# Substitutions in a minibinder against a dehydratase subunit

The target is the dehydratase medium subunit from Desulfofundulus, or possibly one domain of it.

Target sequence: MSPVYARWTGERPAVVLMCPGRNVSEVLRREILLGLEEEGVPVVVQEGNGDAEELGHQAARLSPLEVGIGLDGQGKAVIHHRKLRRHQPVFTAHLNLRPEAARIVGTNAARLVKVLPFKSV

Starting binder: MSFLDRFEERLIDPLKKNDDDDDDDDMDKAKALVKRLIKIFRKSGIPPDPTKMHRKIREIAKDFPGLKEKKVKDIIIAVRAVANELENQ

This is the structural model for those sequences.
């Protein structure tokens, strides 16, 4: 699936969601994207390597908004920020154990961009 | 050695960034905000509830006119990362 930016912003800065190329849940990824959409924050999907923390940190470094999400093949998701060290994500969710939290991951990534309090899981 | 000493360093670490509009005064204010937050946390023992800490940072920031919003955001982000670590131990 190609990255999509909202036309009304032109080169609209986006959160990056980074996943492995295979063995990632399509349902979890879609729920995360919907959480960002509900908050009105643009997102692009990129392929990457590593666990959720590595994916999230790489994503944050690519994002003009400095916020990244990693979702790995084990169902772990993290929200990360460019200015933090790799092992220090701002939010961690184990979505294989709690798949209903996937939407909240997307929502909280958007709220990090807006600097609003996170929603509880 | 102590959690609070490491906590202060964790909050200061992201402030060391390559922002074109940073100056010594802005950095001094950001560090002062962090020191006040640590002092309050040490004295009161307020639980590290991320929402309450966010509000407290915003409240303290009002005492530092001219402190750039980007620095306030960096501190909030760092606090959330520490809270996440504590929550997942």
């Amino acid at each position: 699936m190609s990255p999509v930016y909202a036309r009304w912003t032109g080169e609209r800065p986006a959160v990056v969601l980074m996943c492995p190329g295979r063995n990632v849940s399509e349902v979890l990824r879609r729920e995360i994207l919907l959480g960002l959409e509900e908050e009105g924050v643009p997102v692009v999907v990129q392929e990457g390597n590593g666990d959720a923390e590595e994916l999230g940190h790489q994503a944050a470094r690519l994002s003009p908004l400095e916020v990244g999400i990693g979702l790995d093949g084990q169902g772990k998701a993290v929200i990360h920020h460019r200015k933090l060290r790799r092992h220090q994500p701002v939010f961690t969710a184990h979505l294989n154990l709690r798949p209903e939290a996937a939407r909240i991951v997307g929502t909280n990534a958007a709220r990090l961009v807006k600097v609003l309090p996170f929603k509880s899981v | 050695m102590s959690f609070l000493d490491r906590f202060e360093e964790r909050l200061i670490d992201p402030l060391k960034k390559n922002d074109d509009d940073d100056d010594d005064d802005d950095m001094d204010k950001a560090k002062a905000l962090v020191k006040r937050l640590i002092k309050i946390f040490r004295k009161s023992g307020i639980p590290p509830d991320p929402t309450k800490m966010h509000r407290k940072i915003r409240e303290i920031a009002k005492d530092f006119p001219g402190l750039k919003e980007k620095k306030v955001k960096d501190i909030i982000i760092a606090v959330r990362a520490v809270a996440n670590e504590l929550e997942n131990q």

Every structure and outcome here comes from computation, with nothing measured in the laboratory.

## Step 1

Binder K17 rests against target K83, and binder R80 against target F118. What does K17E/R80K do?

Prediction: Binding strengthens, and both substitutions are kept. K80 touches target V90 and L112 as well as F118, while E17 only grazes target R82 and K83. The slimmer lysine may fit these hydrophobic residues better, and glutamate may relieve repulsion near the basic ones.

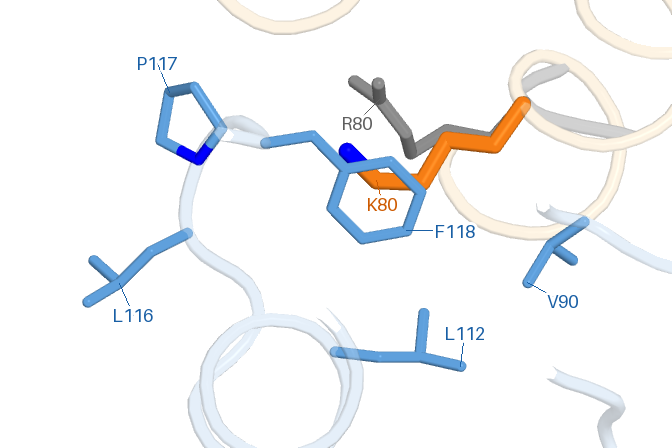
R80K near target V90, L112 and F118, with the old side chain gray, the new one orange and target residues blue. In every panel, a dashed line is a polar contact in that particular model; a bond that most other predictions lack is treated as absent in the text.

## Step 2

Binder D74 forms a salt bridge with target K83 and A81 meets target V90, while T51 and R58 only brush the target. How does T51L/R58V/D74W/A81M fare?

Prediction: Affinity decreases sharply, and no reliable bound structure emerges. Losing the charge pair and crowding position 81 are both plausible causes.

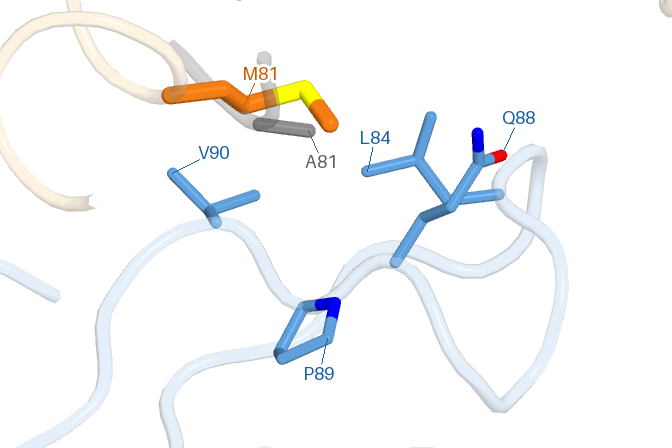
A81M with target L84, Q88 and V90.

## Step 3

Binder H54 lies against target V115, L116 and P117, and N84 hydrogen-bonds to target P89 and T92. Binder A81 meets target V90, and P14 makes little contact. What follows from P14H/H54A/A81I/N84K?

Prediction: Binding is much weaker, and the binder's placement is uncertain. Removing the histidine ring and the asparagine amide may undo two anchors at once.

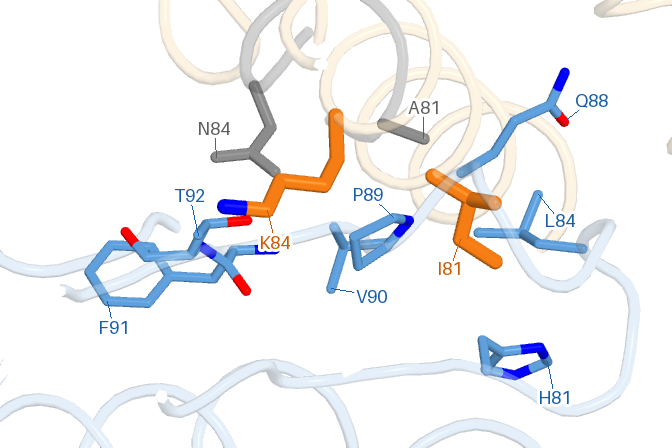
N84K/A81I, overlaid on the earlier pose, with target P89, V90 and T92.

## Step 4

Binder R10 leans on target Q88, and H54 spans target V115 to P117. What is the effect of R10K/H54N?

Prediction: Affinity decreases. K10 hardly reaches Q88, and N54 keeps only P117. Asparagine is probably too small to cover the same hydrophobic loop, though either substitution could contribute.

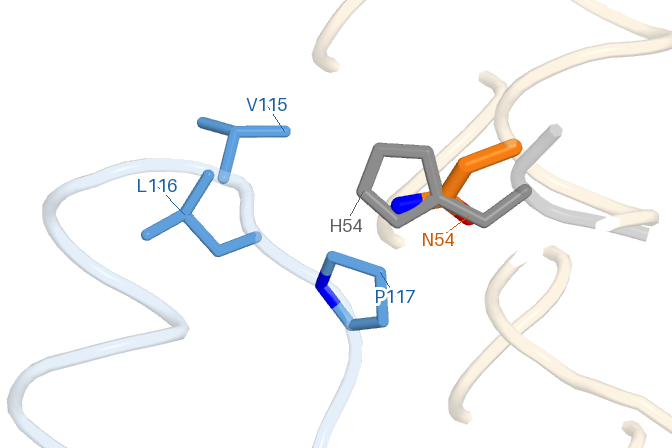
H54N with target V115, L116 and P117.

## Step 5

Binder N18 and D74 make polar contacts with target K83, I76 touches target V115, and N84 engages target P89 through T92. How does N18R/D74N/I76L/N84S compare with the best design so far?

Prediction: It binds far more weakly. L76 still meets V115, but R18 loses contact, N74 cannot form the salt bridge, and S84 keeps only a hydrogen bond to the target's V90 backbone. A new bridge from binder D19 to K83 apparently cannot compensate.

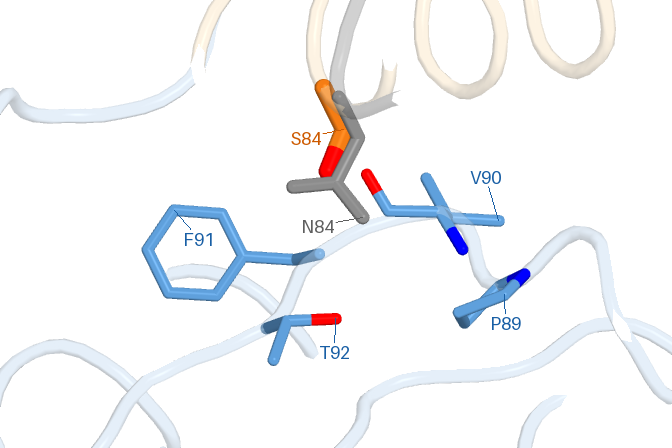
N84S with target P89, V90, F91 and T92.

## Step 6

Binder E17 skims target R82 and K83, and A81 sits against target V90. What happens with E17D/A81F?

Prediction: Binding weakens greatly, with no dependable pose. Since E17 makes so little contact, the likelier cause is a phenyl ring forced into space suited to a methyl group.

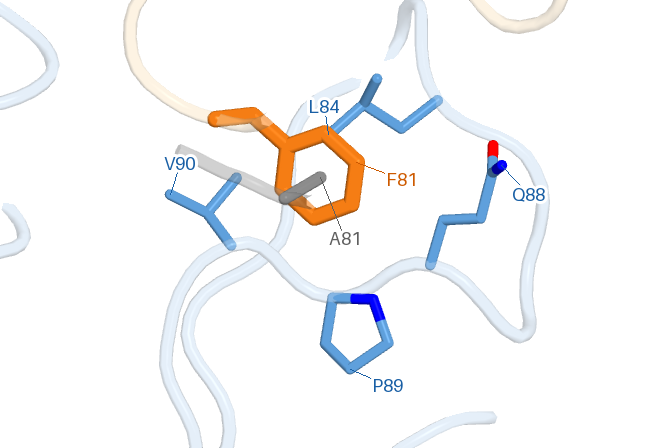
A81F with target L84, Q88 and V90.

## Step 7

Binder N18 hydrogen-bonds to target K83, T51 grazes target P117 and F118, and binder D23 and A83 have no lasting contact. What does N18M/D23K/T51N/A83L do?

Prediction: Affinity increases, and all four substitutions carry forward. N51 settles against P117 and F118 and hydrogen-bonds to the F118 backbone, M18 lies along K83, and binder E17 gains a salt bridge to target R85. These gains seem to outweigh a few contacts lost elsewhere, but no single substitution can be credited.

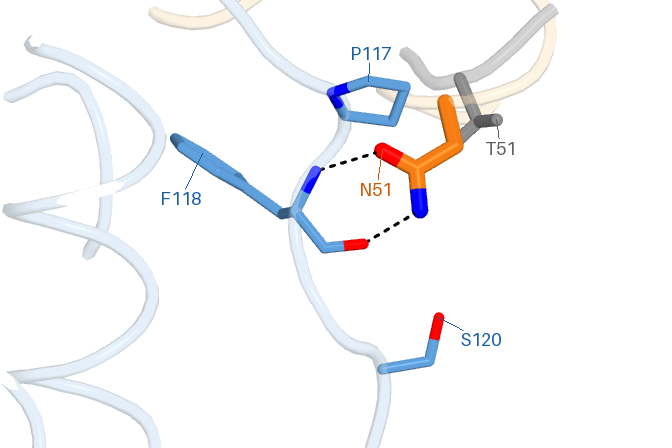
T51N with target P117 and F118.

## Step 8

Binder K70 is near the like-charged target K83, and I77 touches target H81 and L84. Binder K80 meets target V90, F118 and the L116 backbone, and A81 meets target L84. How does K70T/I77V/K80L/A81H fare?

Prediction: The variant binds much more weakly. V77 keeps its partners, but L80 cannot hydrogen-bond to L116, and H81 trades L84 for target Q88, P89 and V90. The larger residue at 81 may disturb the fit despite its new contacts.

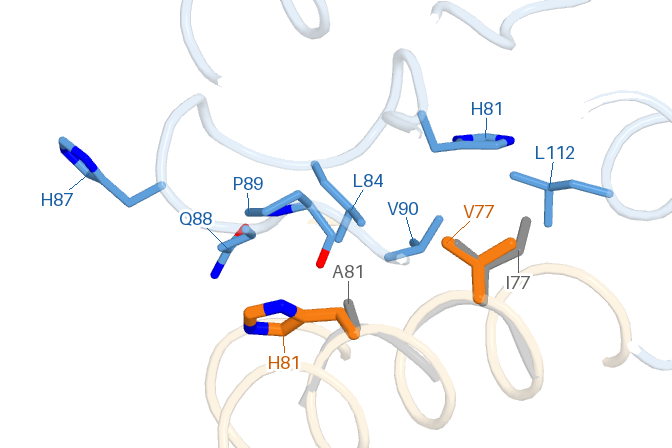
A81H/I77V with target H81, L84, Q88 and V90.

## Step 9

Binder M18 and D74 both engage target K83, A81 touches target L84, and R55 brushes target P117. What comes of M18E/R55H/D74L/A81M?

Prediction: Affinity falls steeply. H55 meets P117 and M81 reaches target Q88, but E18 scarcely touches K83, and the salt bridges from binder positions 74 and 17 disappear. Added nonpolar contact seems a poor exchange for charge pairing on this basic loop.

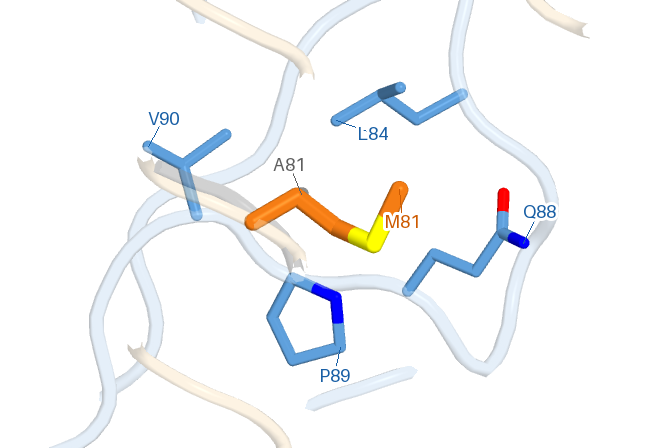
A81M with target L84 and Q88.

## Step 10

Binder K73 and I76 both contact target V115, while R55 and E85 lie at the fringe of the interface. What is the effect of R55H/K73E/I76W/E85D?

Prediction: Binding weakens markedly. E73 and W76 still touch V115, but the pose moves, separating binder E17 from target R85 and binder M18 from target K83. The bulk of tryptophan may be what displaces the binder.

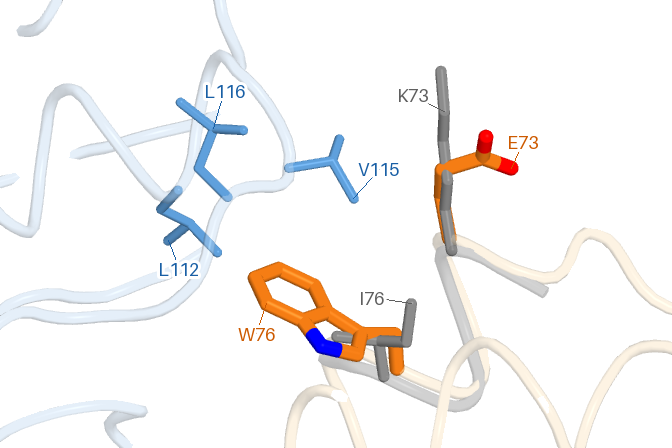
I76W/K73E with target L112, V115 and L116.

## Step 11

Binder P14 grazes target Q88, and D13, D49 and K52 make no persistent contact. What does D13E/P14V/D49T/K52R do?

Prediction: The variant binds more tightly and becomes the best design so far. The new side chains hardly touch the target, so their contacts do not explain this. Binder E17 does gain a hydrogen bond to Q88, and M18 reaches target L84, perhaps because removing proline lets the first helix settle.

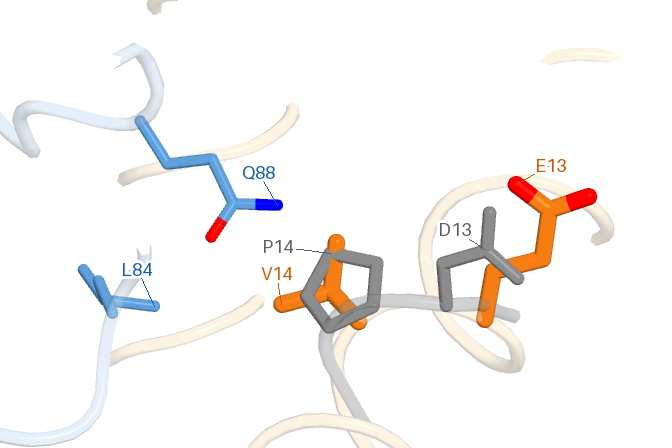
P14V/D13E with target L84 and Q88.

## Step 12

Binder D20 is in a loop clear of the target, and R55 just reaches target P117. How does D20P/R55Y compare?

Prediction: Affinity is essentially unchanged, and neither substitution is kept. Y55 rests on P117, but this peripheral contact seems to add little.

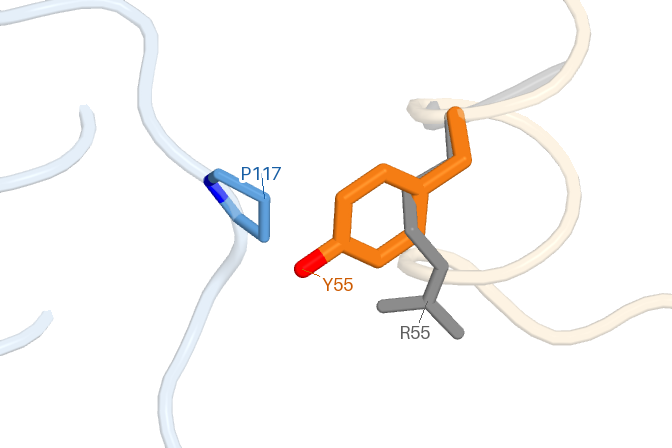
R55Y with target P117.

## Step 13

Binder N51 hydrogen-bonds to target F118, and N84 to target P89 and T92. Binder I77 touches target H81 and L84, and R55 skims target P117. What follows from N51Q/R55E/I77L/N84R?

Prediction: Binding weakens. L77 adds contact with target K83, but Q51 loses F118, R84 loses T92, and E55 makes no contact. Asparagine's short amide probably has the reach that suits both hydrogen-bonding sites.

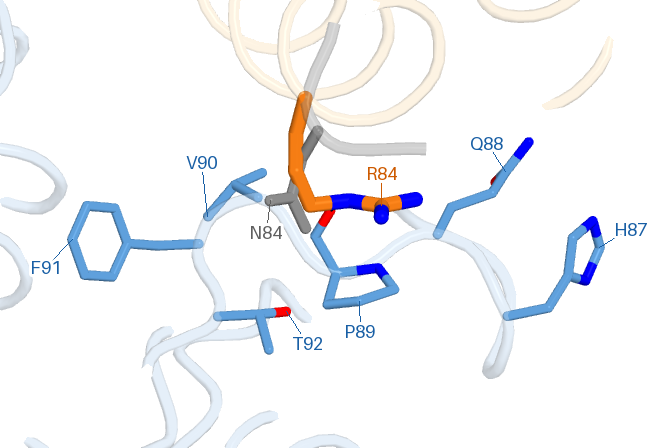
N84R with target P89, V90, F91 and T92.

## Step 14

Binder K70 sits near the positive charge of target K83, while D20, K43 and I60 are off the interface. What happens with D20P/K43E/I60L/K70E?

Prediction: Binding stays about level, so the variant is set aside. E70 forms a salt bridge with K83 but also approaches target E66, and the attraction and repulsion may cancel.

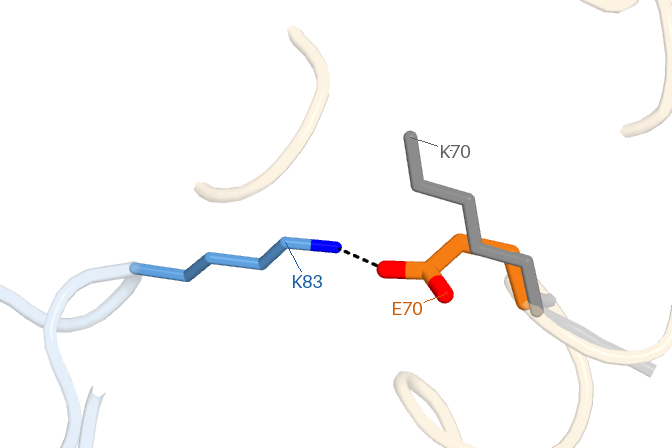
K70E with target K83.

## Step 15

Binder E85 lightly touches target Q88, and K16, D24 and I40 have no regular target partner. What does K16R/D24E/I40V/E85Q do?

Prediction: Affinity hardly changes, and the best design so far stands. None of the new residues holds a contact, as might be expected of conservative substitutions outside the main interface.

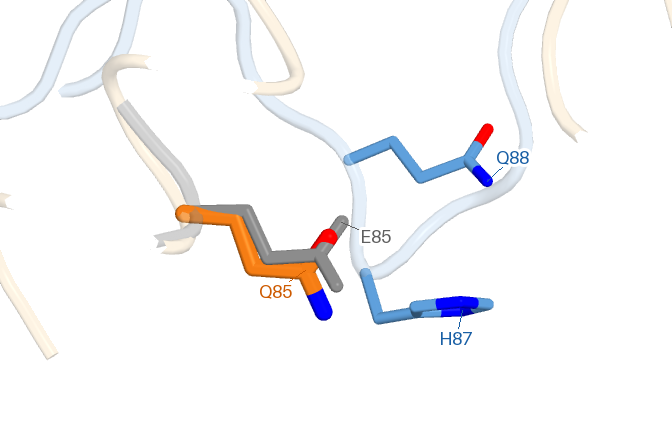
E85Q with target H87 and Q88.

## Step 16

Binder E17 engages target R85 and Q88, and M18 covers target K83 and L84. Binder K80 meets target V90, L116 and F118, and A81 touches target L84. How does E17D/M18E/K80I/A81F fare?

Prediction: Affinity drops heavily. D17 loses its partners, and E18 and I80 barely reach the target. F81 still touches L84, but binder I77 loses that residue and N84 loses target V90 and F91, suggesting that the ring wedges the helix away.

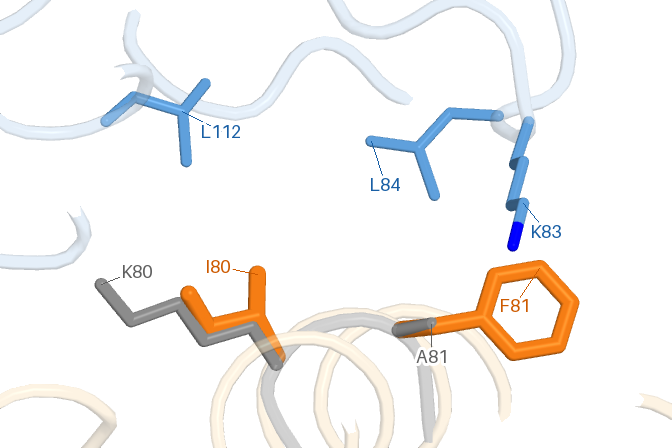
A81F/K80I, with the old binder overlaid on the new pose, near target K83, L84 and L112.

## Step 17

Binder V14 grazes target L84 and Q88, R55 grazes target P117, and D24 and D25 make no contact. What is the effect of V14A/D24E/D25E/R55Y?

Prediction: The variant binds about as tightly as before and is not kept. Y55 again meets P117, while hydrogen bonds from binder E17 to target Q88 and from binder H54 to target V115 vanish. Those bonds may be dispensable, or their loss may be offset.

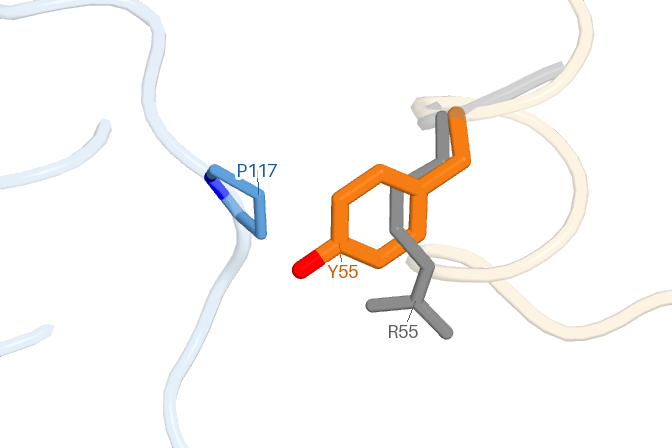
R55Y with target P117.

## The best design and what the target favors

The best design comes from step 11 and combines the substitutions of steps 1, 7 and 11. It is predicted to bind far more tightly than the starting binder, with a confidently modelled interface.

Final binder: MSFLDRFEERLIEVLKEMDDDDKDDDMDKAKALVKRLIKIFRKSGIPPTPNRMHRKIREIAKDFPGLKEKKVKDIIIAVKAVLNELENQ

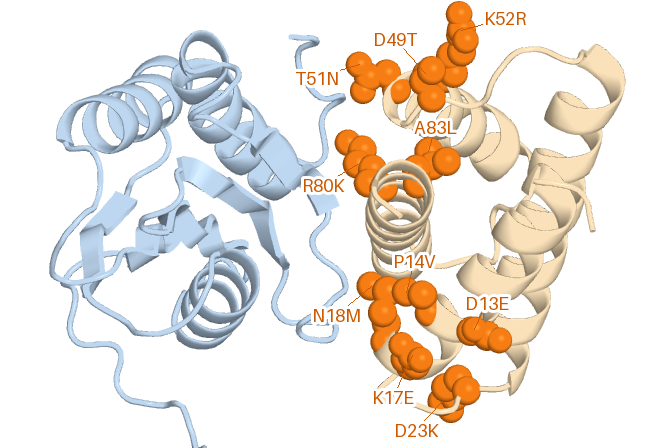
The final complex, with the target pale blue, the binder pale orange and side chains that differ from the start as orange spheres.

Because substitutions come in groups, preferences at single positions are inferences. At the target's basic loop, the predictions favor acidic partners, binder D74 for target K83 and binder E17 for target R85, with binder M18 lying across target K83 and L84.

Along the binder's fourth helix, they favor moderately sized hydrophobic residues: I76 against target V115, and I77 against target H81 and L84. Binder K73 also meets V115, and K80 combines contact with target V90 and F118 with a hydrogen bond to the L116 backbone. Position 81 is best kept as alanine. Binder N84 supplies an amide for target P89 and T92, N51 does the same for target F118, and the H54 ring covers target V115 to P117.

The predictions argue against enlarging binder position 81, since every variant that does so shows a large loss. They also disfavor removing the charge at 74, shortening E17 or H54, placing tryptophan at 76, and replacing the asparagine at 51 or 84.